# Changing a nanobody against a SinR-like protein

The target was a SinR-like protein from Enterobacterales.

Target sequence: MARYIITYDLVNRKDYGPLIERIKKYRKWAHPLESVWIVMTDDSATKIRDDLKNCLDNDDKVLVMKTTQGASWSGLNNNVSEWIKNNPAS

Starting nanobody, numbered sequentially along the chain: QVQLVESGGGLVQAGGSLRLSCAASGSIVSTNGNGWYRQAPGKQRELVATIFTDGYTYYADSVKGRFTISRDNAKNTVYLQMNSLKPEDTAVYYCRHLYSNDDDAVFYWGQGTQVTVSS

Every structure and effect below was computed from a model of the interface, not measured.

## 1. Tyr58 and Asn101

With tyrosine 58 to phenylalanine and asparagine 101 to tryptophan, the complex was predicted to be less stable than the starting one. Tyr58 in CDR2 had rested against the target's Pro18 and Glu21, while the backbone of Asn101 in CDR3 hydrogen-bonded to its Arg49. The variant had no reliable placement, so neither the lost hydroxyl nor the added bulk could be singled out.

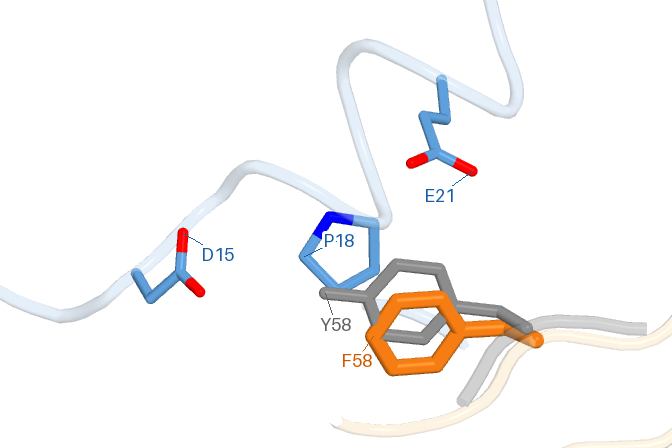
Tyrosine 58 to phenylalanine, overlaid on the earlier pose near target Asp15, Pro18 and Glu21, with the old side chain gray, the new orange and the target blue. The close-ups each come from a single predicted structure, whose polar contacts are dashed; the discussion ignores those that don't recur across predictions.

## 2. Asn101

Asparagine 101 to leucine was evaluated alone and gave a looser predicted binder than the baseline. The bond to target Arg49 had used the backbone, which leucine shares, so that contact did not explain why the pose became uncertain.

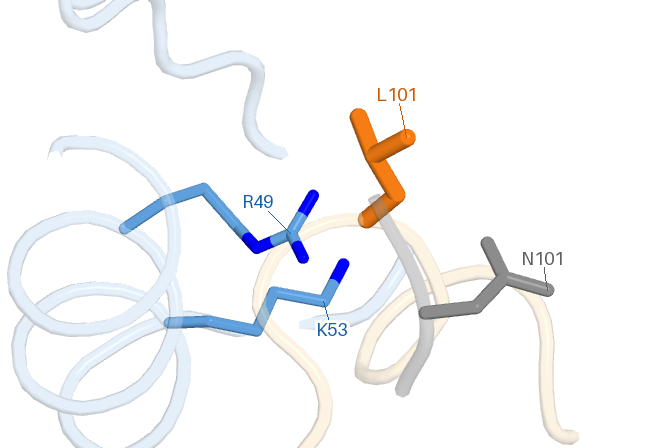
Asparagine 101 to leucine, overlaid on the earlier pose beside target Arg49 and Lys53.

## 3. Thr50, Thr53, Tyr58 and Asp102

Threonine 50 to arginine, threonine 53 to phenylalanine, tyrosine 58 to glutamate and aspartate 102 to asparagine were together classed as reducing predicted affinity. No dependable pose emerged. Thr53 had hydrogen-bonded to target Asp51, and Asp102 to target Thr46. Phenylalanine lacks threonine's hydroxyl, and Glu58 may have been repelled by target Glu21, but the causes could not be separated.

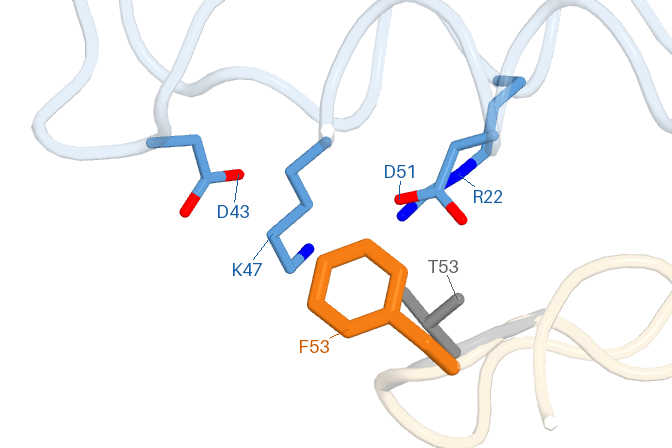
Threonine 53 to phenylalanine, overlaid on the earlier pose near target Arg22, Lys47 and Asp51.

## 4. Gly33 and Asn101

Glycine 33 to methionine plus asparagine 101 to leucine made the binder superior to the baseline in predicted binding. Leu101 kept the backbone bond to target Arg49, Ser100 gained a hydrogen bond to that arginine, and Asp102 lost its bond to target Thr46.

Since leucine alone had fared worse, Met33 in CDR1 apparently made the difference. It had no persistent target contact, whereas glycine had grazed Asn54, so its effect may have been indirect. Both changes entered the baseline.

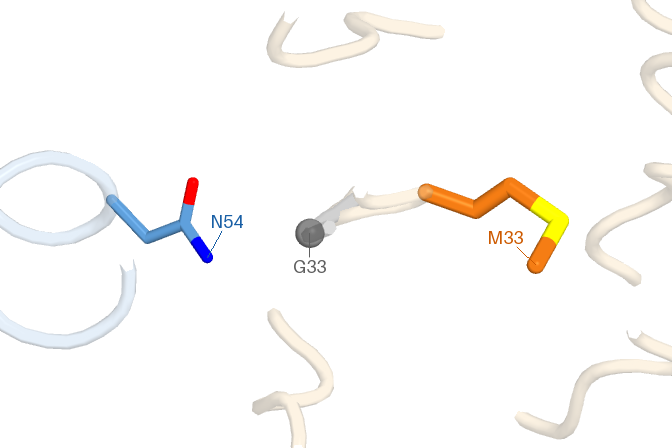
Glycine 33 to methionine, shown with target Asn54.

## 5. Asn32

Once the binder acquired asparagine 32 to glycine, the modelled complex was more stable. Asn32 had bonded to the target's Asp50 and Asn54 in the starting design, but by now it made no lasting contact, and neither did glycine. Extra backbone freedom may have let CDR1 settle differently, though the contacts at this position gave no explanation. Gly32 was carried forward.

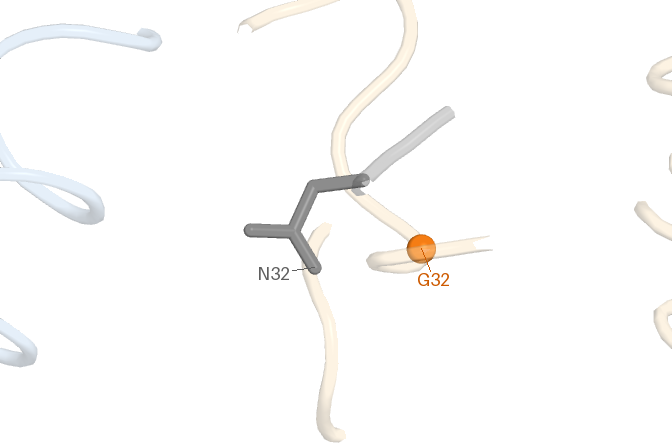
Asparagine 32 to glycine, with the old binder overlaid on the new pose and no target residue near enough to draw.

## 6. Met33 and Ala105

Next came methionine 33 to aspartate with alanine 105 to glutamine, a much looser predicted binder than the baseline. In that baseline, Met33 had come to lie against the target's Asp50, Asp51 and Asn54, while Ala105 brushed its Arg49, Asp50 and Lys53. The variant could not be placed reliably. A carboxylate beside two target aspartates was a plausible problem, as was crowding by glutamine.

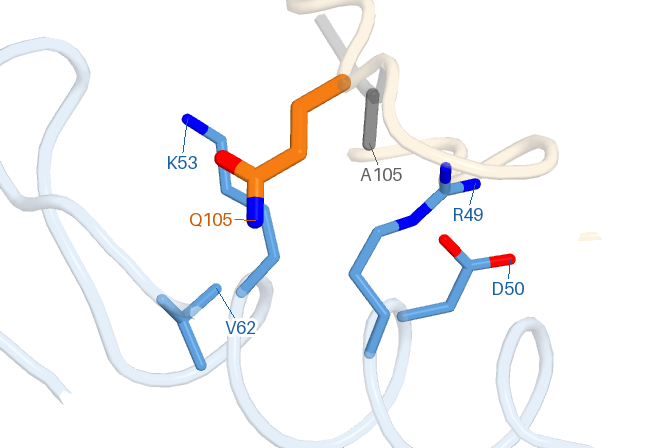
Alanine 105 to glutamine, overlaid on the earlier pose near target Arg49, Asp50 and Lys53.

## 7. Arg96, Ser100, Ala105 and Phe107

The variant combining arginine 96 to serine, serine 100 to lysine, alanine 105 to glycine and phenylalanine 107 to tyrosine was classed as strongly affinity-reducing in the prediction. Its pose was unresolved. In CDR3, Arg96 had hydrogen-bonded to the backbone of target Asn54 and Leu56, and Phe107 had covered target Lys53, Leu56, Asp57 and Asn58. Serine was probably too short to replace the arginine, and Lys100 may have clashed in charge with target Arg49.

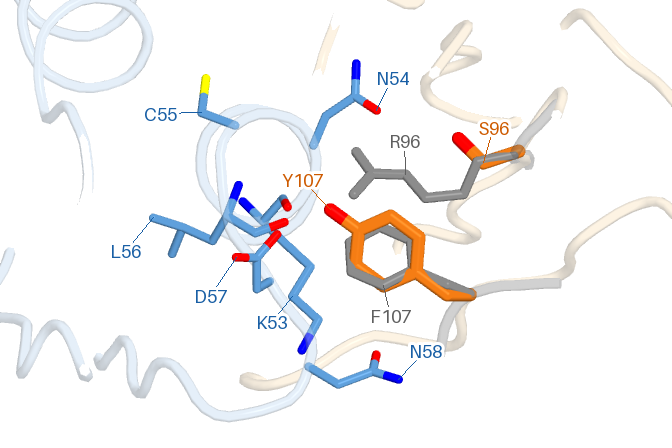
Phenylalanine 107 to tyrosine and arginine 96 to serine, overlaid on the earlier pose along target Lys53 to Asn58.

## 8. Phe52, Tyr58, Arg96 and Phe107

For binding the target, phenylalanine 52 to tyrosine, tyrosine 58 to asparagine, arginine 96 to phenylalanine and phenylalanine 107 to leucine left the binder far inferior to the baseline, as modelled. Phe52 had nestled among the target's Arg22, Asp51, Asn54 and Cys55. The variant added a hydroxyl there, removed two other contacting rings and gave up Arg96's hydrogen-bond donors. Without a trustworthy pose, the loss could not be apportioned.

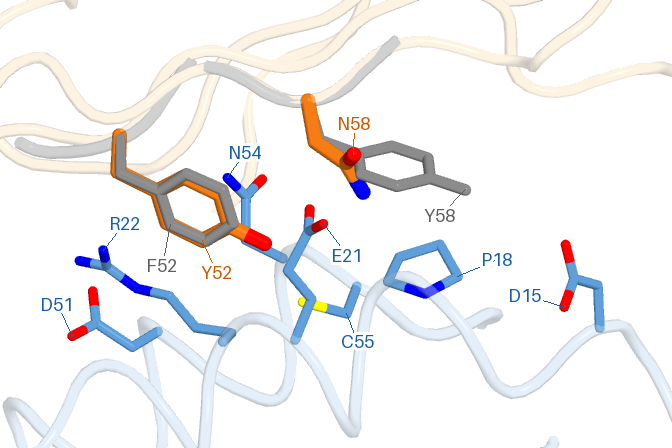
Phenylalanine 52 to tyrosine and tyrosine 58 to asparagine, overlaid on the earlier pose near target Pro18, Glu21, Arg22 and Asn54.

## 9. Leu98 and Ser100

Given leucine 98 to arginine and serine 100 to isoleucine, the complex was expected to be much less stable. Leu98 had lain across the target's Asp50, Lys53 and Asn54, and Ser100 had hydrogen-bonded to its Arg49 and Asp50. No firm placement was found. Arginine likely brought unwelcome charge near Lys53, and isoleucine had no hydroxyl to offer.

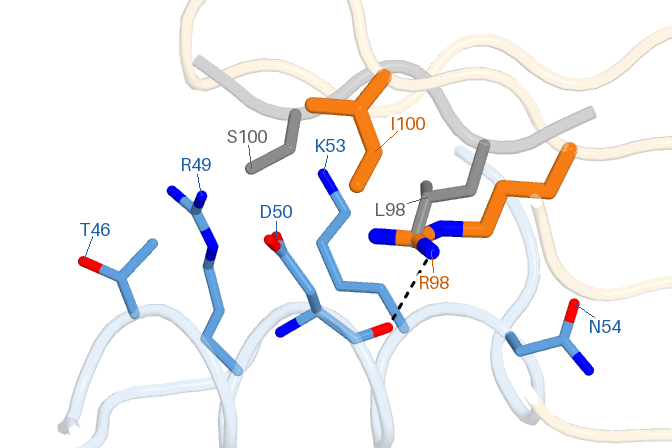
Leucine 98 to arginine and serine 100 to isoleucine, near target Arg49, Asp50, Lys53 and Asn54.

## 10. Met33

The reversion methionine 33 to glycine was tested alone and gave a looser predicted binder than the baseline. Packing against the target's Asp50, Asp51 and Asn54 shrank to a light touch on Asn54. The binder's backbone bond to Asn54 moved from Ile51 to Gly32, and at target Arg49, Ala105 gained packing while Asp102 lost a backbone bond. In this background, methionine seemed to fill useful space.

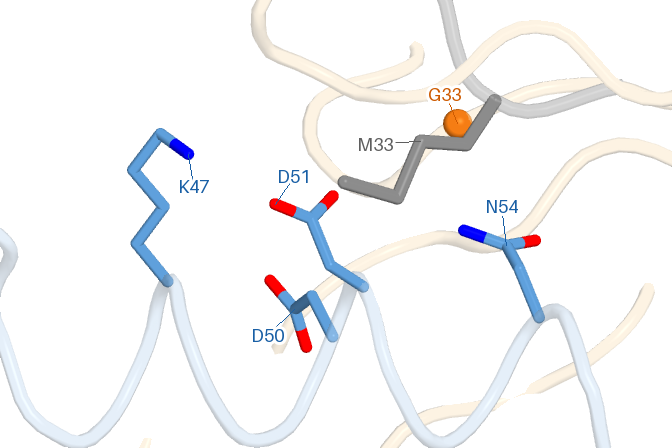
Methionine 33 to glycine, beside target Asp50, Asp51 and Asn54.

## 11. Asp103 and Ala105

Aspartate 103 to glutamine with alanine 105 to lysine fell into the strongly affinity-reducing class of predictions. Both original residues had only skimmed the target around Arg49, and the variant had no credible pose. Removing a negative charge and adding a positive one near target Arg49 and Lys53 may have caused repulsion.

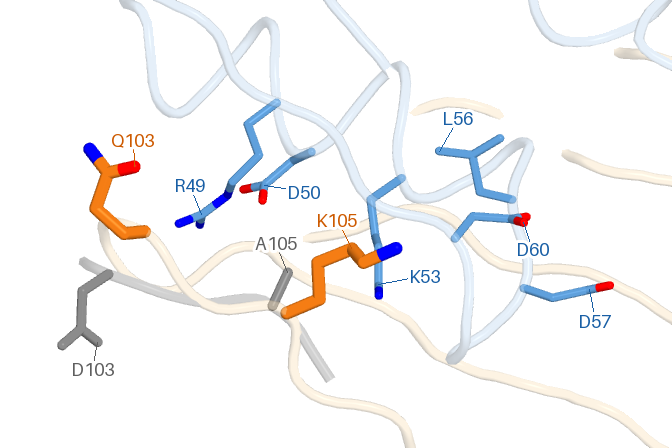
Alanine 105 to lysine and aspartate 103 to glutamine, overlaid on the earlier pose near target Arg49, Asp50 and Lys53.

## 12. Ile28, Met33, Thr50 and Val106

Isoleucine 28 to asparagine, methionine 33 to glycine, threonine 50 to isoleucine and valine 106 to arginine made the binder far superior to the baseline in computed binding. Where Thr50 in CDR2 had scarcely reached target Asn54, Ile50 packed against both Asn54 and Cys55. The binder's Asp54 gained a salt bridge to target Lys47, although Tyr56 lost packing on target Glu21. The other contact shifts matched variant 10.

Gly33 alone had been unfavorable, so the gain presumably depended on the other changes. Ile50 was the visible candidate, since positions 28 and 106 made no regular target contact before or after. All four changes joined the baseline.

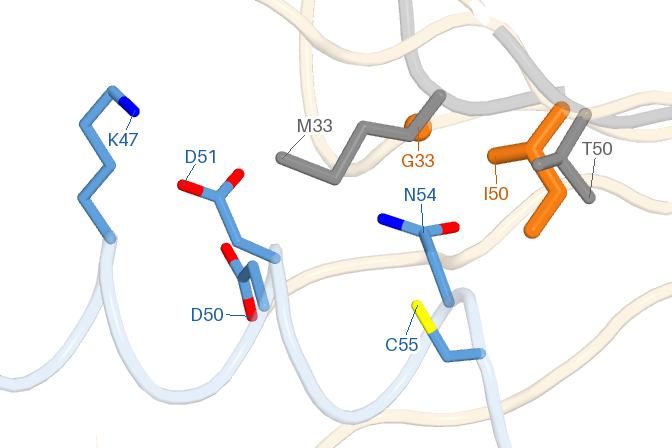
Methionine 33 to glycine and threonine 50 to isoleucine, near target Asp50, Asp51, Asn54 and Cys55.

## 13. Tyr56 and Ser100

With tyrosine 56 to isoleucine and serine 100 to leucine, the complex was computed to be much less stable. Tyr56 had hydrogen-bonded to the target's Glu21 and Lys25 and leaned on its Arg22 and Lys25, whereas isoleucine kept only the Lys25 packing. Leu100 rested on target Asp50 but lost serine's bonds to it and to Arg49. Leu101's backbone bond to Arg49 also disappeared, and Ala105 shifted toward target Lys53. Greasy side chains appeared to be poor substitutes for hydroxyls facing charged residues.

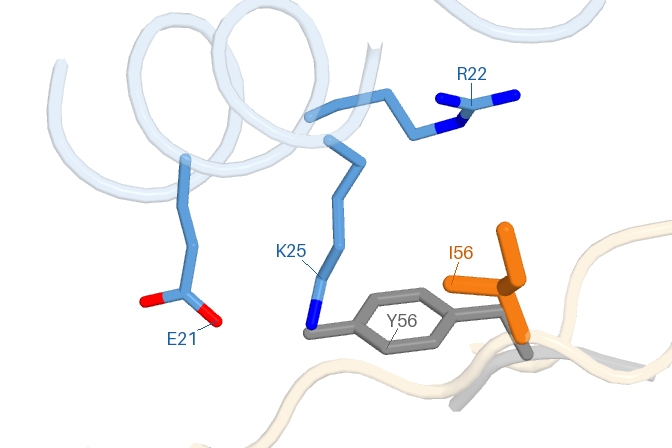
Tyrosine 56 to isoleucine, beside target Glu21, Arg22 and Lys25.

## 14. Gly33, Phe52, Tyr58 and Phe107

Under evaluation here were glycine 33 to arginine, phenylalanine 52 to isoleucine, tyrosine 58 to tryptophan and phenylalanine 107 to tryptophan, and the result was a far looser predicted binder. The pose was unreliable. Three packing aromatics changed shape while a long, charged residue entered near target Asn54, so any of them could have spoiled the fit.

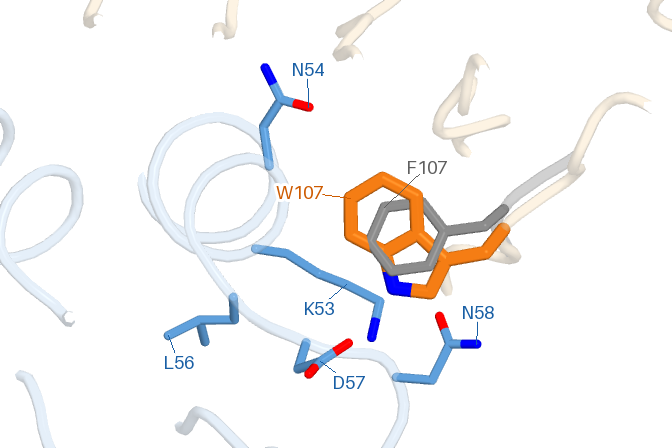
Phenylalanine 107 to tryptophan, near target Lys53, Leu56, Asp57 and Asn58.

## 15. Ile50 and Phe107

Isoleucine 50 to threonine with phenylalanine 107 to valine was classed as sharply lowering predicted affinity. Thr50 merely grazed target Asn54 and no longer packed on Cys55. Val107 retained target Asn58 but lost Lys53, Leu56 and Asp57, suggesting that it was too small to span the patch from helix to loop.

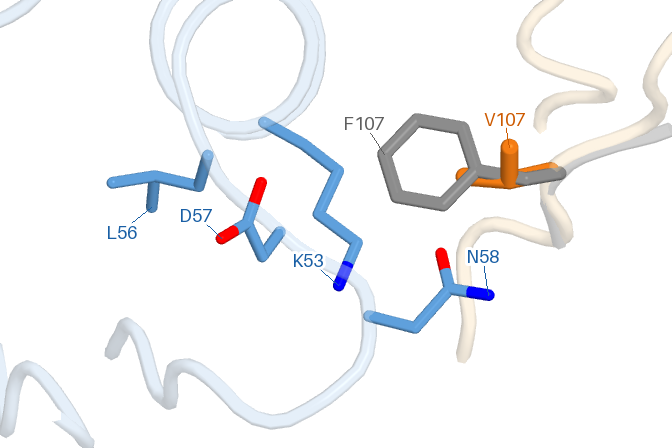
Phenylalanine 107 to valine, beside target Lys53, Leu56, Asp57 and Asn58.

## 16. Ile50

On its own, isoleucine 50 to threonine made the binder inferior to the baseline in modelled binding. Packing on target Asn54 and Cys55 again faded, and the binder's framework Leu47 lost contact with target Pro18. This isolated a benefit of isoleucine, probably from its larger nonpolar surface. The drop was smaller than in variant 15, implying that Val107 had carried its own cost.

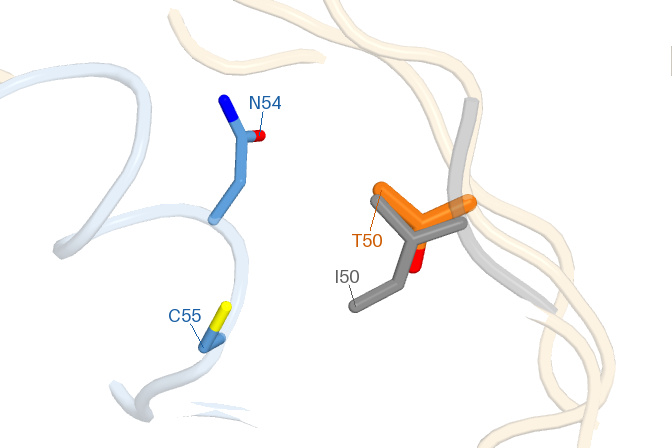
Isoleucine 50 to threonine, next to target Asn54 and Cys55.

## 17. Gly33

After glycine 33 to leucine, the complex was predicted to be less stable. Leucine added packing on target Asp50 and Asn54, and Tyr56 regained packing on target Glu21. However, both Gly32's backbone bond and Phe52's packing to target Asn54 were lost, as was the salt bridge from binder Asp54 to target Lys47. Methionine had helped alongside Thr50, but with Ile50 present, leucine may have crowded its neighbors out of position.

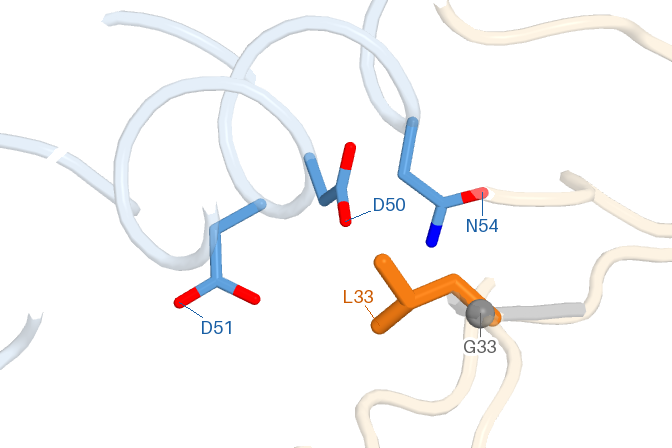
Glycine 33 to leucine, near target Asp50, Asp51 and Asn54.

## 18. Asp102

Aspartate 102 to threonine was assessed next, and the variant was expected to bind about as tightly as the baseline. Aspartate had made only glancing contact with target Thr46 and Arg49, and threonine only with Arg49, so the charge seemed dispensable. The baseline kept Asp102.

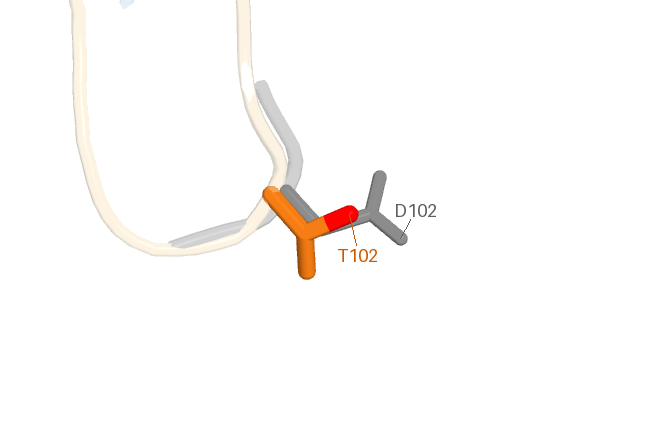
Aspartate 102 to threonine, with no target residue close enough to show.

## 19. Ile50, Arg96, Leu98 and Phe107

Isoleucine 50 to arginine, arginine 96 to isoleucine, leucine 98 to isoleucine and phenylalanine 107 to isoleucine were jointly classed as greatly reducing computed affinity. No convincing pose remained. All four original residues had gripped the target between Asp50 and Asn58, with Arg96 now also forming a salt bridge to Asp57. Isoleucine could not reproduce that bridge, though no single change could be blamed.

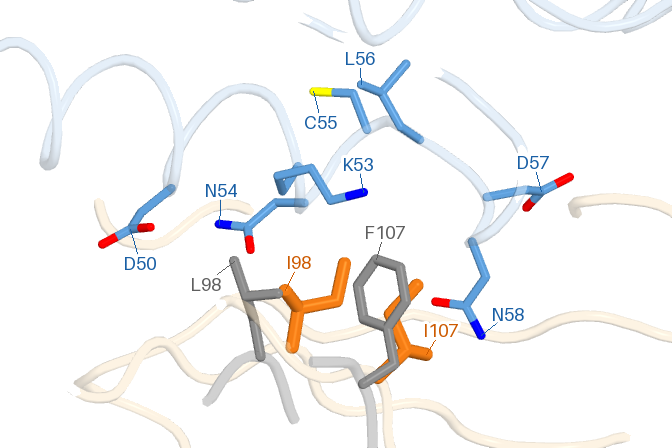
Phenylalanine 107 to isoleucine and leucine 98 to isoleucine, near target Asp50, Lys53, Asn54 and Asp57.

## What the predictions favored

Variant 12 was the best design, with a confidently modelled interface and far better predicted binding than the start. It carried Asn28, Gly32, Ile50, Leu101 and Arg106, with position 33 back at glycine.

Final sequence: QVQLVESGGGLVQAGGSLRLSCAASGSNVSTGGNGWYRQAPGKQRELVAIIFTDGYTYYADSVKGRFTISRDNAKNTVYLQMNSLKPEDTAVYYCRHLYSLDDDARFYWGQGTQVTVSS

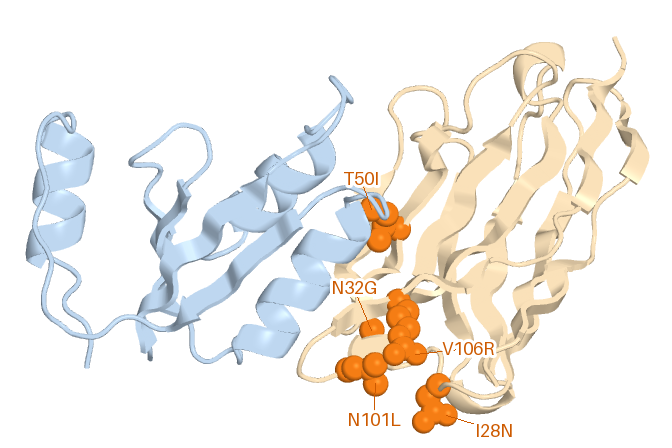
The final complex, with the target pale blue, the binder pale orange and side chains that differ from the start as orange spheres.

The predictions favored close packing around the target's Asn54 and Cys55, supplied by the binder's hydrophobic Ile50, Phe52 and Leu98 and supported by Gly32's backbone bond. Phe107's broad ring covered the adjoining target loop, while Arg96 bonded to its backbone and Asp57. Of these, Ile50, Gly32 and Phe107 had the clearest individual support.

The charged rim suited polar partners: the binder's Tyr56 for target Glu21 and Lys25, its Asp54 for Arg22 and Lys47, and its Ser100 for Arg49 and Asp50. Binder Tyr58 provided an aromatic face against target Pro18 and Glu21.

The predictions argued against shrinking Ile50 or Phe107 and against leucine at 33 alongside Ile50. On evidence from combined changes only, they also discouraged replacing Arg96, enlarging Ala105, stripping the hydroxyls at 56 and 100, or adding positive charge near the target's Arg49 and Lys53.